The phage gp6-like head-tail connector protein poses a problem of polar chemistry. The site considered here is mostly loop, with acidic side chains and exposed backbone groups lying beside hydrophobic residues. A binder that covers such a surface has to compensate for the hydrogen bonds those groups would otherwise make with water.

Target sequence: MAEFVTAADAREQLRIDSGADDGWLAIWIPAVSASVAAWLKQEWRLYVLLRDSNGDLVRDSAGIPLPAEDSNGALILHPSVIAATLLELASQYRYREGEGDNVVPADAGHGYVLSRAATAQLAPLRRTTVA

Starting antibody Fv: VH: QVQLVQSGAEVKKPGASVKVSCKASGYTFTMSTDHWVRQAPGQGLEWMGRIGGTDGDTKYAPRLQDRVTMTRDTSTSTVYMELSSLRSEDTAVYYCARHENSFGVPKDYWGQGTTVTVSS VL: DVVMTQSPLSLPVTLGQPASISCKSSQSLVNSYGITFLNWFQQRPGQSPRRLIYEASNRASGVPDRFSGSGSGTDFTLKISRVEAEDVGVYYCMQSRPAPSTFGQGTRLEIK

This is the structural model for those sequences.
């Protein structure tokens, strides 16, 4: 199951003590990651994309943009995906403390509404399309 | 903390195959690229290939490409390297190495190594 | 295949003194974007290899600042400013593009 942030990164962002809220993080990190992925609709939008020397996207034979690699071959999760995941975790954690609701939408891909802060981070990535 | 644990030592005869496993915890496969590196006794390091990256496919060292297969099982967080038609010169310690990029910071994790001995 | 040539192959060093290892590649490792695909690895006795340097000069996470890498094009150097007992082992340079990745022969560092 995809997780776009580590528990350690989430704890730092949310100021959660080491060892606290393990159960909450175990549920919400994958749930929010899935919601971010669903909102972008295309898996390749999750990553920093490969560009040629003219700055144009490199695409496969079907016109799908290809992700870039770092110098040793790993894909690079787009910084906006990480930021959106952290922002949404912070939003859900704040409501947990104040209102006590731990609600994951039944249809994260179709009816789930990410916070405005999270979608503001993701919106530019949605502009890239298949050619 | 990511930890890679490899399968145990193997003794094989020439012509046989070996499949070494490397199991990881605490990460997503779609971001990492797994490399295999071997080291014959008293010798240096040799890159065998990798799985992952831009196209999700494997890349193998040309001198091994007819005999090596690398696969991933995302449900068990395990990567495999299979080497067929074994020869005595394939006697080595086989390492898996996982490379990932988190927040623009590269990180590497290495398995403990698996000794494969090929003898008649 | 890109040939990576290290020197020296054996490096006895007095504890606390500097050490320097050279690596030469058979072709340039710099791409058109200025990225250099040169890495340094350390292998302590009985242990798995560990990346020390990536992209010629960047220290990997957790690597002490007494290790530094330099060079460009085809000539690269790993330096240890003050050798400690834990630095005993074999050091490898490695190029990560083009495929296949290739290692140097290794430099065995020993304390005199």
């Amino acid at each position: 199951m995809a997780e776009f942030v580590t528990a350690a990164d989430a704890r730092e962002q949310l100021r959660i003590d080491s060892g606290a809220d393990d159960g909450w993080l175990a549920i919400w990190i994958p749930a929010v990651s899935a919601s971010v992925a669903a909102w972008l609709k295309q898996e390749w939008r999750l990553y920093v994309l490969l560009r040629d020397s003219n700055g144009d996207l490199v695409r496969d034979s079907a016109g799908i943009p290809l992700p870039a690699e770092d110098s040793n071959g790993a894909l690079i999760l787009h910084p906006s995906v990480i930021a959106a995941t952290l922002l949404e975790l912070a939003s859900q954690y704040r409501y947990r403390e104040g209102e006590g609701d731990n609600v994951v939408p039944a249809d994260a891909g179709h009816g789930y509404v990410l916070s405005r802060a999270a979608t503001a981070q993701l919106a530019p990535l949605r502009r890239t399309t298949v050619a | 903390q990511v930890q890679l644990v490899q399968s145990g030592a193997e003794v094989k005869k020439p012509g046989a195959s070996v499949k070494v496993s490397c199991k990881a915890s605490g990460y997503t496969f779609t971001m990492s690229t797994d490399h295999w590196v071997r080291q014959a006794p008293g010798q240096g390091l040799e890159w065998m290939g990798r799985i992952g990256g831009t196209d999700g496919d494997t890349k193998y060292a040309p001198r091994l490409q007819d005999r090596v297969t690398m696969t991933r099982d995302t449900s068990t967080s395990t990567v495999y390297m299979e080497l067929s038609s074994l020869r005595s010169e394939d006697t080595a310690v086989y390492y898996c190495a996982r490379h990932e990029n988190s927040f623009g910071v590269p990180k590497d994790y290495w398995g403990q190594g698996t000794t494969v001995t090929v003898s008649s | 295949d890109v040939v990576m040539t290290q020197s020296p192959l054996s490096l006895p060093v007095t504890l606390g003194q500097p050490a320097s290892i050279s690596c030469k590649s058979s072709q340039s490792l710099v791409n058109s974007y200025g990225i250099t695909f040169l890495n340094w690895f350390q292998q302590r006795p009985g242990q798995s290899p560990r990346r020390l340097i990536y992209e010629a000069s960047n220290r990997a996470s957790g690597v002490p600042d007494r290790f530094s890498g330099s060079g460009s094009g085809t000539d690269f150097t790993l330096k240890i400013s003050r050798v400690e007992a834990e630095d005993v082992g074999v050091y490898y340079c490695m190029q990560s593009r083009p495929a296949p990745s290739t290692f140097g022969q290794g430099t065995r560092l020993e304390i005199k």

All structures and binding effects described here are predicted by computation, and none is measured in a laboratory. Residues are numbered sequentially along each chain, without a standard antibody scheme. Each variant is made from, and compared with, the template, meaning the best design so far.

## Variant 1: heavy-chain T28W

Heavy-chain T28, in CDR-H1, rests against target A2. What does a bulky tryptophan do here?

Result: Predicted binding is about the same, and the template stays. W28 only grazes target M1 and A2, while heavy-chain T54 loses its packing against target L66 and hydrogen bonds to P67 and E69. The ring apparently finds little to bury itself against.

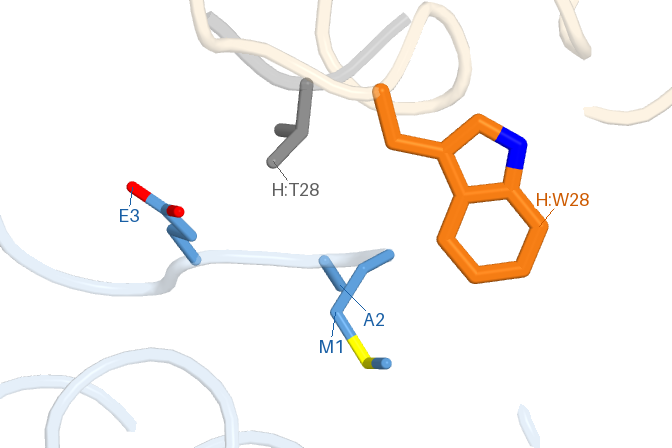
Heavy-chain T28W near target M1, A2 and E3, with the old side chain gray, the new one orange and target residues blue. Only one of the repeated predictions is pictured each time, with dashes for its possible hydrogen bonds; the description keeps to bonds found in a majority of the models.

## Variant 2: heavy-chain P106D

Heavy-chain P106, in CDR-H3, just brushes target D70. How does aspartate fare in its place?

Result: Predicted binding is much weaker, so proline stays. No reliable bound structure emerges. Repulsion from target D70 is a plausible cause, as is losing proline's restraint on the loop.

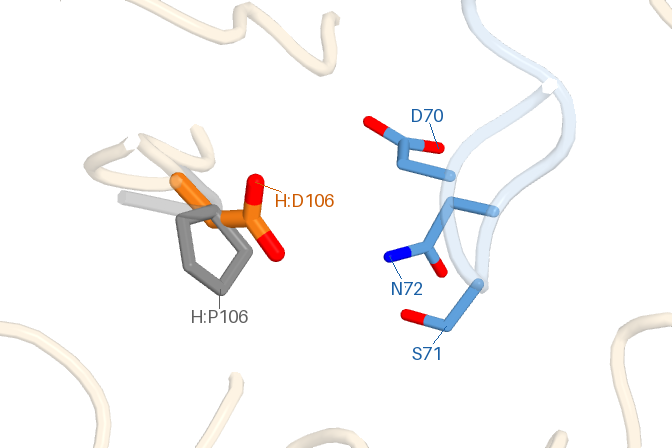
Heavy-chain P106D beside target D70, S71 and N72.

## Variant 3: heavy-chain T54D

In CDR-H2, heavy-chain T54 lies against target L66, P67 and E69, hydrogen bonding to E69 and the P67 backbone. What happens when it becomes aspartate?

Result: The mutation makes predicted binding far weaker and is dropped. Its contacts cannot be assigned with confidence, but a carboxylate would probably repel target E69 and could not replace threonine's hydroxyl as a donor.

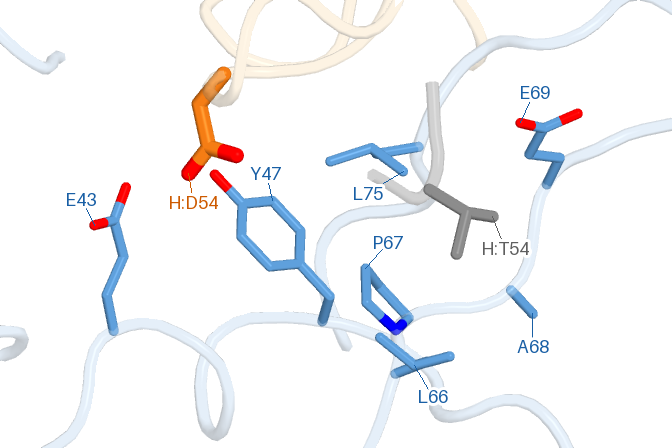
Heavy-chain T54D, overlaid on the template's pose, near target L66, P67 and E69.

## Variant 4: heavy-chain G53V

Heavy-chain G53, also in CDR-H2, makes glancing contact with target E69, G73 and L75. What is the effect of valine?

Result: Glycine is retained, because predicted binding is much weaker with valine. The docking is uncertain. A branched side chain may crowd the target loop or disfavor a backbone shape that glycine allows.

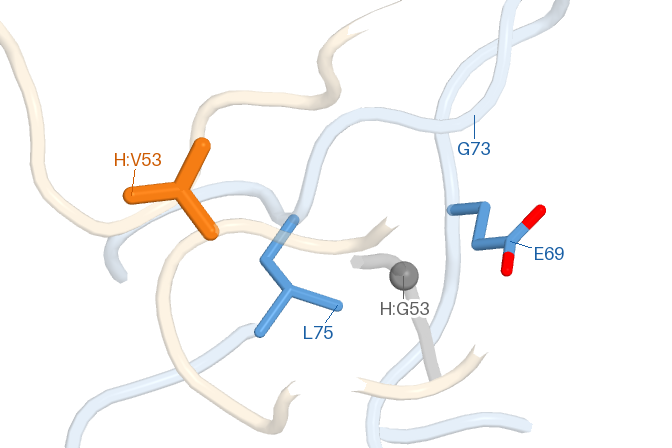
Heavy-chain G53V, overlaid on the template's pose, with target E69, G73 and L75.

## Variant 5: heavy-chain T33Q

Heavy-chain T33, in CDR-H1, sits against target G73 and hydrogen bonds to its backbone. How does glutamine, also polar, compare?

Result: Predicted binding is far weaker, with no dependable model of the complex, and T33 stays. Glutamine's longer reach probably overshoots a backbone group that threonine meets at close range.

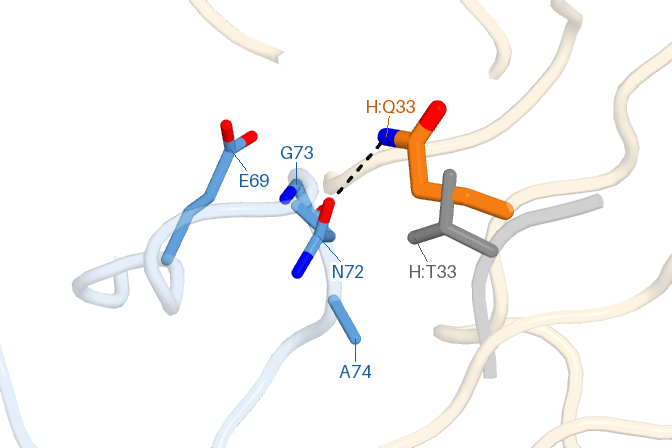
Heavy-chain T33Q with target E69, N72, G73 and A74.

## Variant 6: light-chain S96Y

Light-chain S96, in CDR-L3, hydrogen bonds to the backbone of target S71 and touches N72. What follows from exchanging it for tyrosine?

Result: Much weaker predicted binding leaves the template unchanged. The variant has no convincing placement on the target. Tyrosine keeps a hydroxyl, but carries it on a ring that likely exceeds the available space.

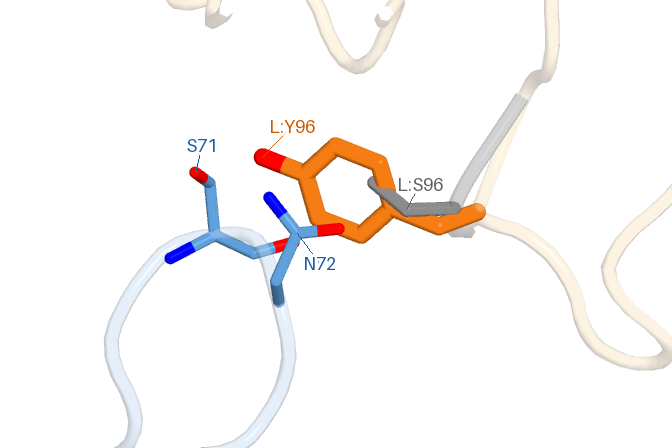
Light-chain S96Y, overlaid on the template's pose, beside target S71 and N72.

## Variant 7: light-chain R97K

Light-chain R97, in CDR-L3, forms a salt bridge with target E69. What happens with lysine, which has the same charge?

Result: Predicted binding is far weaker, and arginine remains. No trustworthy structure is available to explain the drop. Charge alone seems insufficient, so arginine's reach or its flat, hydrogen-bonding end may matter.

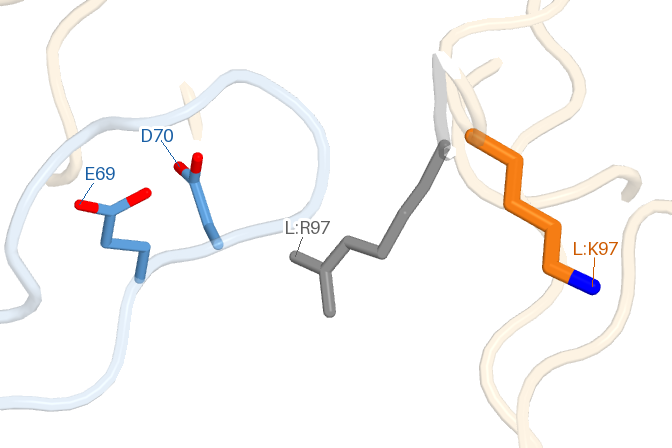
Light-chain R97K near target E69 and D70.

## Variant 8: heavy-chain H99R

Heavy-chain H99, in CDR-H3, hydrogen bonds to target D70 and nestles among D70, N72 and A74. How does arginine perform here?

Result: With arginine, predicted binding is much weaker and the bound arrangement is unresolved, so H99 stays. Although a positive charge complements aspartate, this spot probably fits a compact ring better than a long chain.

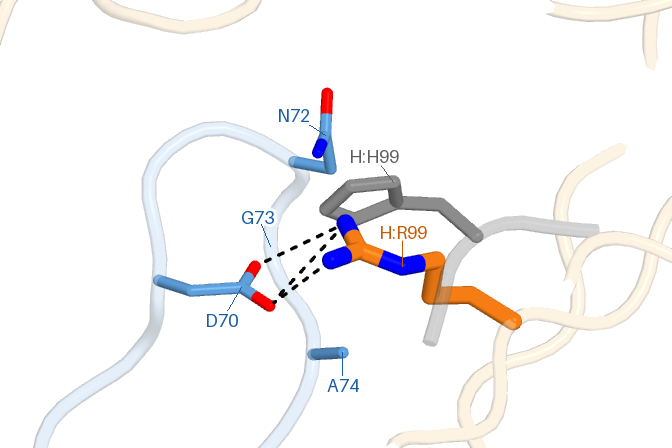
Heavy-chain H99R with target D70, N72, G73 and A74.

## Variant 9: heavy-chain F103P

Further along CDR-H3, heavy-chain F103 leans on target D9 and I82. What does proline do at this position?

Result: Predicted binding becomes far weaker, and the mutation is set aside. The complex cannot be modelled reliably. Proline restricts the backbone and removes its amide hydrogen, either of which may be costly here.

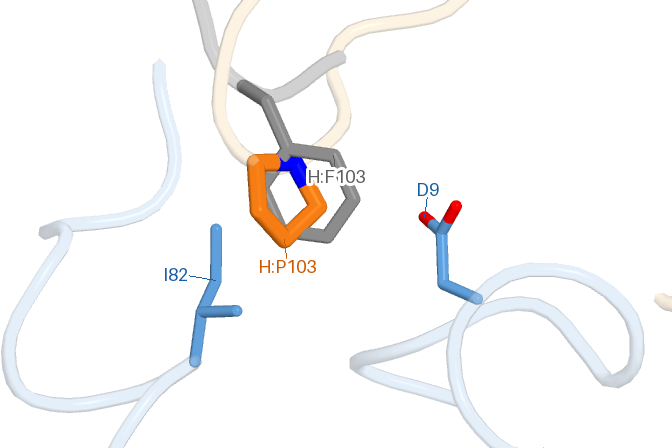
Heavy-chain F103P near target D9 and I82.

## Variant 10: heavy-chain T30Y

Heavy-chain T30, in CDR-H1, hydrogen bonds to target Y47. What changes with tyrosine?

Result: Predicted binding is essentially unchanged, so the starting design is still the template. Y30 lies against target E43 and Y47, and this packing may roughly offset the lost hydrogen bond.

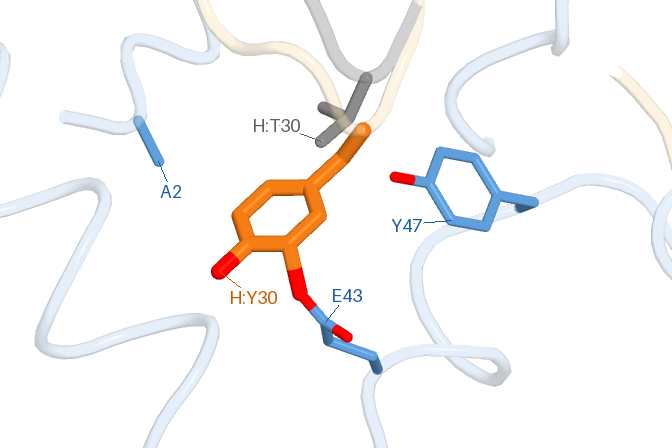
Heavy-chain T30Y with target A2, E43 and Y47.

## Variant 11: heavy-chain S102P

Heavy-chain S102, in CDR-H3, has no consistent contact with the target. What is the effect of proline?

Result: Predicted binding is stronger, and S102P enters the template. P102 rests on target L77 and makes a backbone-to-backbone hydrogen bond with it, while heavy-chain F103 gains contact with target F4, V5 and T6. Heavy-chain N101 loses its contact with target I76, and light-chain R97 its salt bridge with target E69. Proline may hold the loop in a shape that presents its backbone to the target, outweighing those losses.

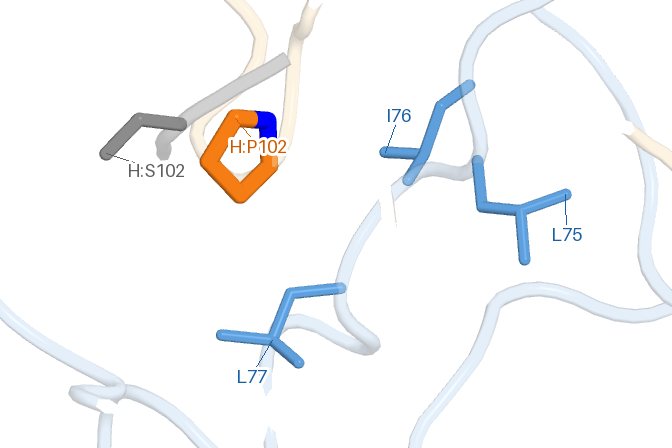
Heavy-chain S102P, with the previous binder overlaid on the new pose, beside target L75, I76 and L77.

## Variant 12: heavy-chain F103G

Heavy-chain F103 now touches target F4, V5, T6, L77 and I82. What happens when glycine removes its side chain?

Result: The variant shows stronger predicted binding and becomes the template. The backbones of heavy-chain G103 and N101 both hydrogen bond to that of target L77, replacing the bond from P102. N101 regains target I76, and heavy-chain T30 meets target A2. Hydrogen bonds from heavy-chain M31 to target L75 and from light-chain R97 to target D70 disappear. Glycine probably permits a close backbone pairing worth more than the ring's packing.

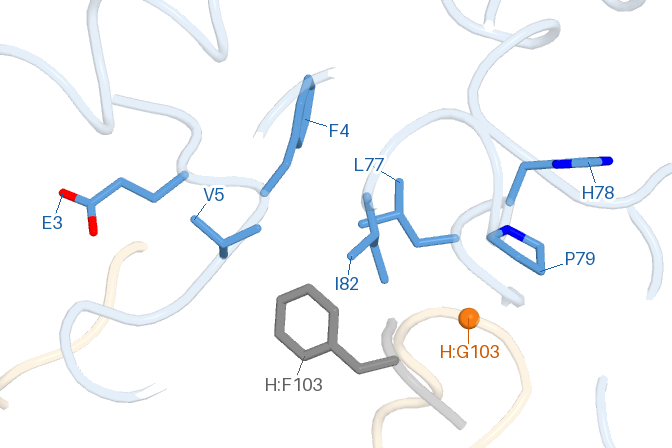
Heavy-chain F103G near target F4, V5, L77 and I82.

## Variant 13: heavy-chain G103H

Heavy-chain G103 meets target L77 through a backbone hydrogen bond. How does histidine compare?

Result: Predicted binding is weaker, so glycine stays. H103 hydrogen bonds to the backbone of target F4 and touches I82, but neither it nor heavy-chain N101 keeps the bond to target L77. Heavy-chain T30 also loses target A2. Restoring a ring seems to disrupt the backbone pairing.

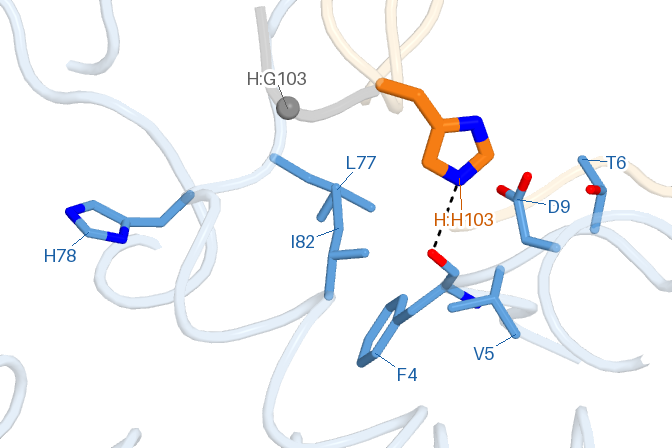
Heavy-chain G103H with target F4, L77 and I82.

## Variant 14: light-chain Y33M

Light-chain Y33, in CDR-L1, lies against target D52 and S53 and hydrogen bonds to the S53 backbone. What does methionine do here?

Result: Predicted binding is stronger, and Y33M is carried forward. M33 makes no persistent target contact, and heavy-chain T30 loses its contact with target A2. The contacts do not explain this gain.

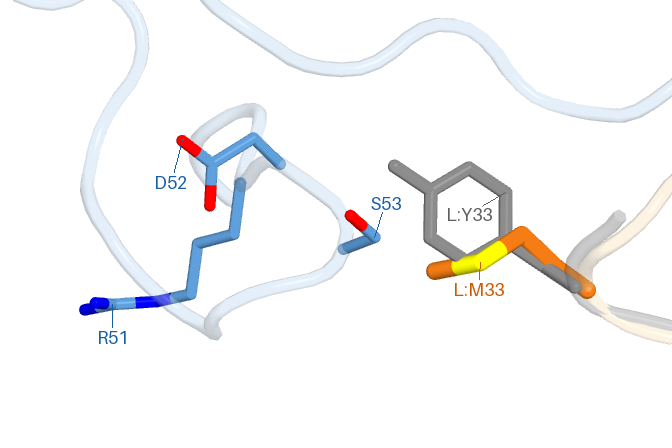
Light-chain Y33M near target R51, D52 and S53.

## Variant 15: heavy-chain N101D

Heavy-chain N101, in CDR-H3, touches target D70 and I76, hydrogen bonds to D70 and pairs with the L77 backbone. How does the similarly shaped aspartate fare?

Result: Predicted binding is much weaker, and asparagine is kept. D101 preserves the packing and backbone bond, but the hydrogen bond to target D70 gives way to a close approach of negative charges. Heavy-chain R50 also loses its salt bridge with target E69. Repulsion is the likely cause.

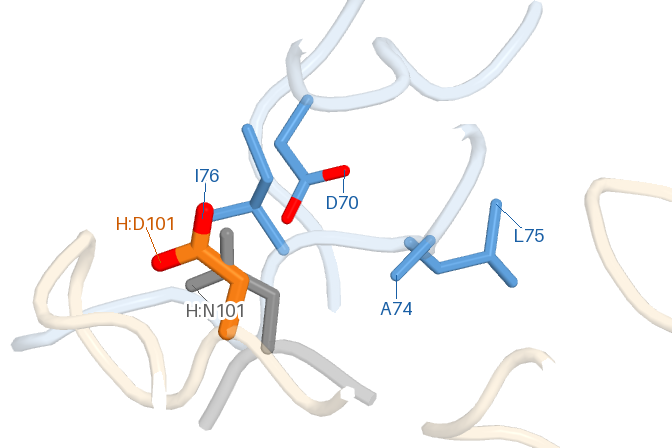
Heavy-chain N101D with target D70, A74, L75 and I76.

## The final design and what the target favors

The best design combines heavy-chain S102P and F103G with light-chain Y33M. Its predicted binding is much stronger than the starting design's, with moderate confidence in the modelled interface.

Final sequences: VH: QVQLVQSGAEVKKPGASVKVSCKASGYTFTMSTDHWVRQAPGQGLEWMGRIGGTDGDTKYAPRLQDRVTMTRDTSTSTVYMELSSLRSEDTAVYYCARHENPGGVPKDYWGQGTTVTVSS VL: DVVMTQSPLSLPVTLGQPASISCKSSQSLVNSMGITFLNWFQQRPGQSPRRLIYEASNRASGVPDRFSGSGSGTDFTLKISRVEAEDVGVYYCMQSRPAPSTFGQGTRLEIK

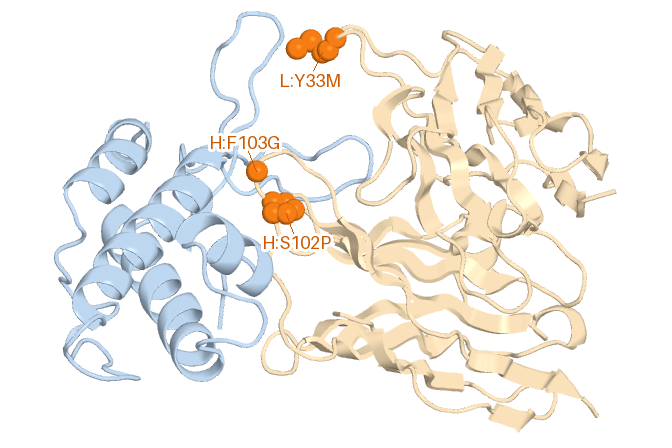
The final complex, with the target pale blue, the binder pale orange and side chains that differ from the start as orange spheres.

The predictions favor a closely fitted polar surface around target E69 to A74. Heavy-chain R50 pairs with target E69, while heavy-chain H99 and N101 hydrogen bond to target D70. Light-chain F37 and E55 meet target S71, and light-chain N39 and R51 join heavy-chain H35 around target N72. Small hydroxyl side chains at heavy-chain 33 and light-chain 96 reach the loop's backbone.

Alongside, heavy-chain M31 covers target Y47 and L75, and its backbone bond to L75 is present in the final model. Proline at heavy-chain 102 and glycine at 103 are favored, apparently for backbone pairing with target L77. On the light chain, methionine is preferred to tyrosine at 33 and arginine to lysine at 97, for less clear reasons.

Larger aromatics at heavy-chain 28 and 30 bring no predicted gain. The predictions argue against aspartate at heavy-chain 54, 101 and 106, near the target's acids, against proline at heavy-chain 103, and against added bulk at heavy-chain 33, 53 and 99 or light-chain 96.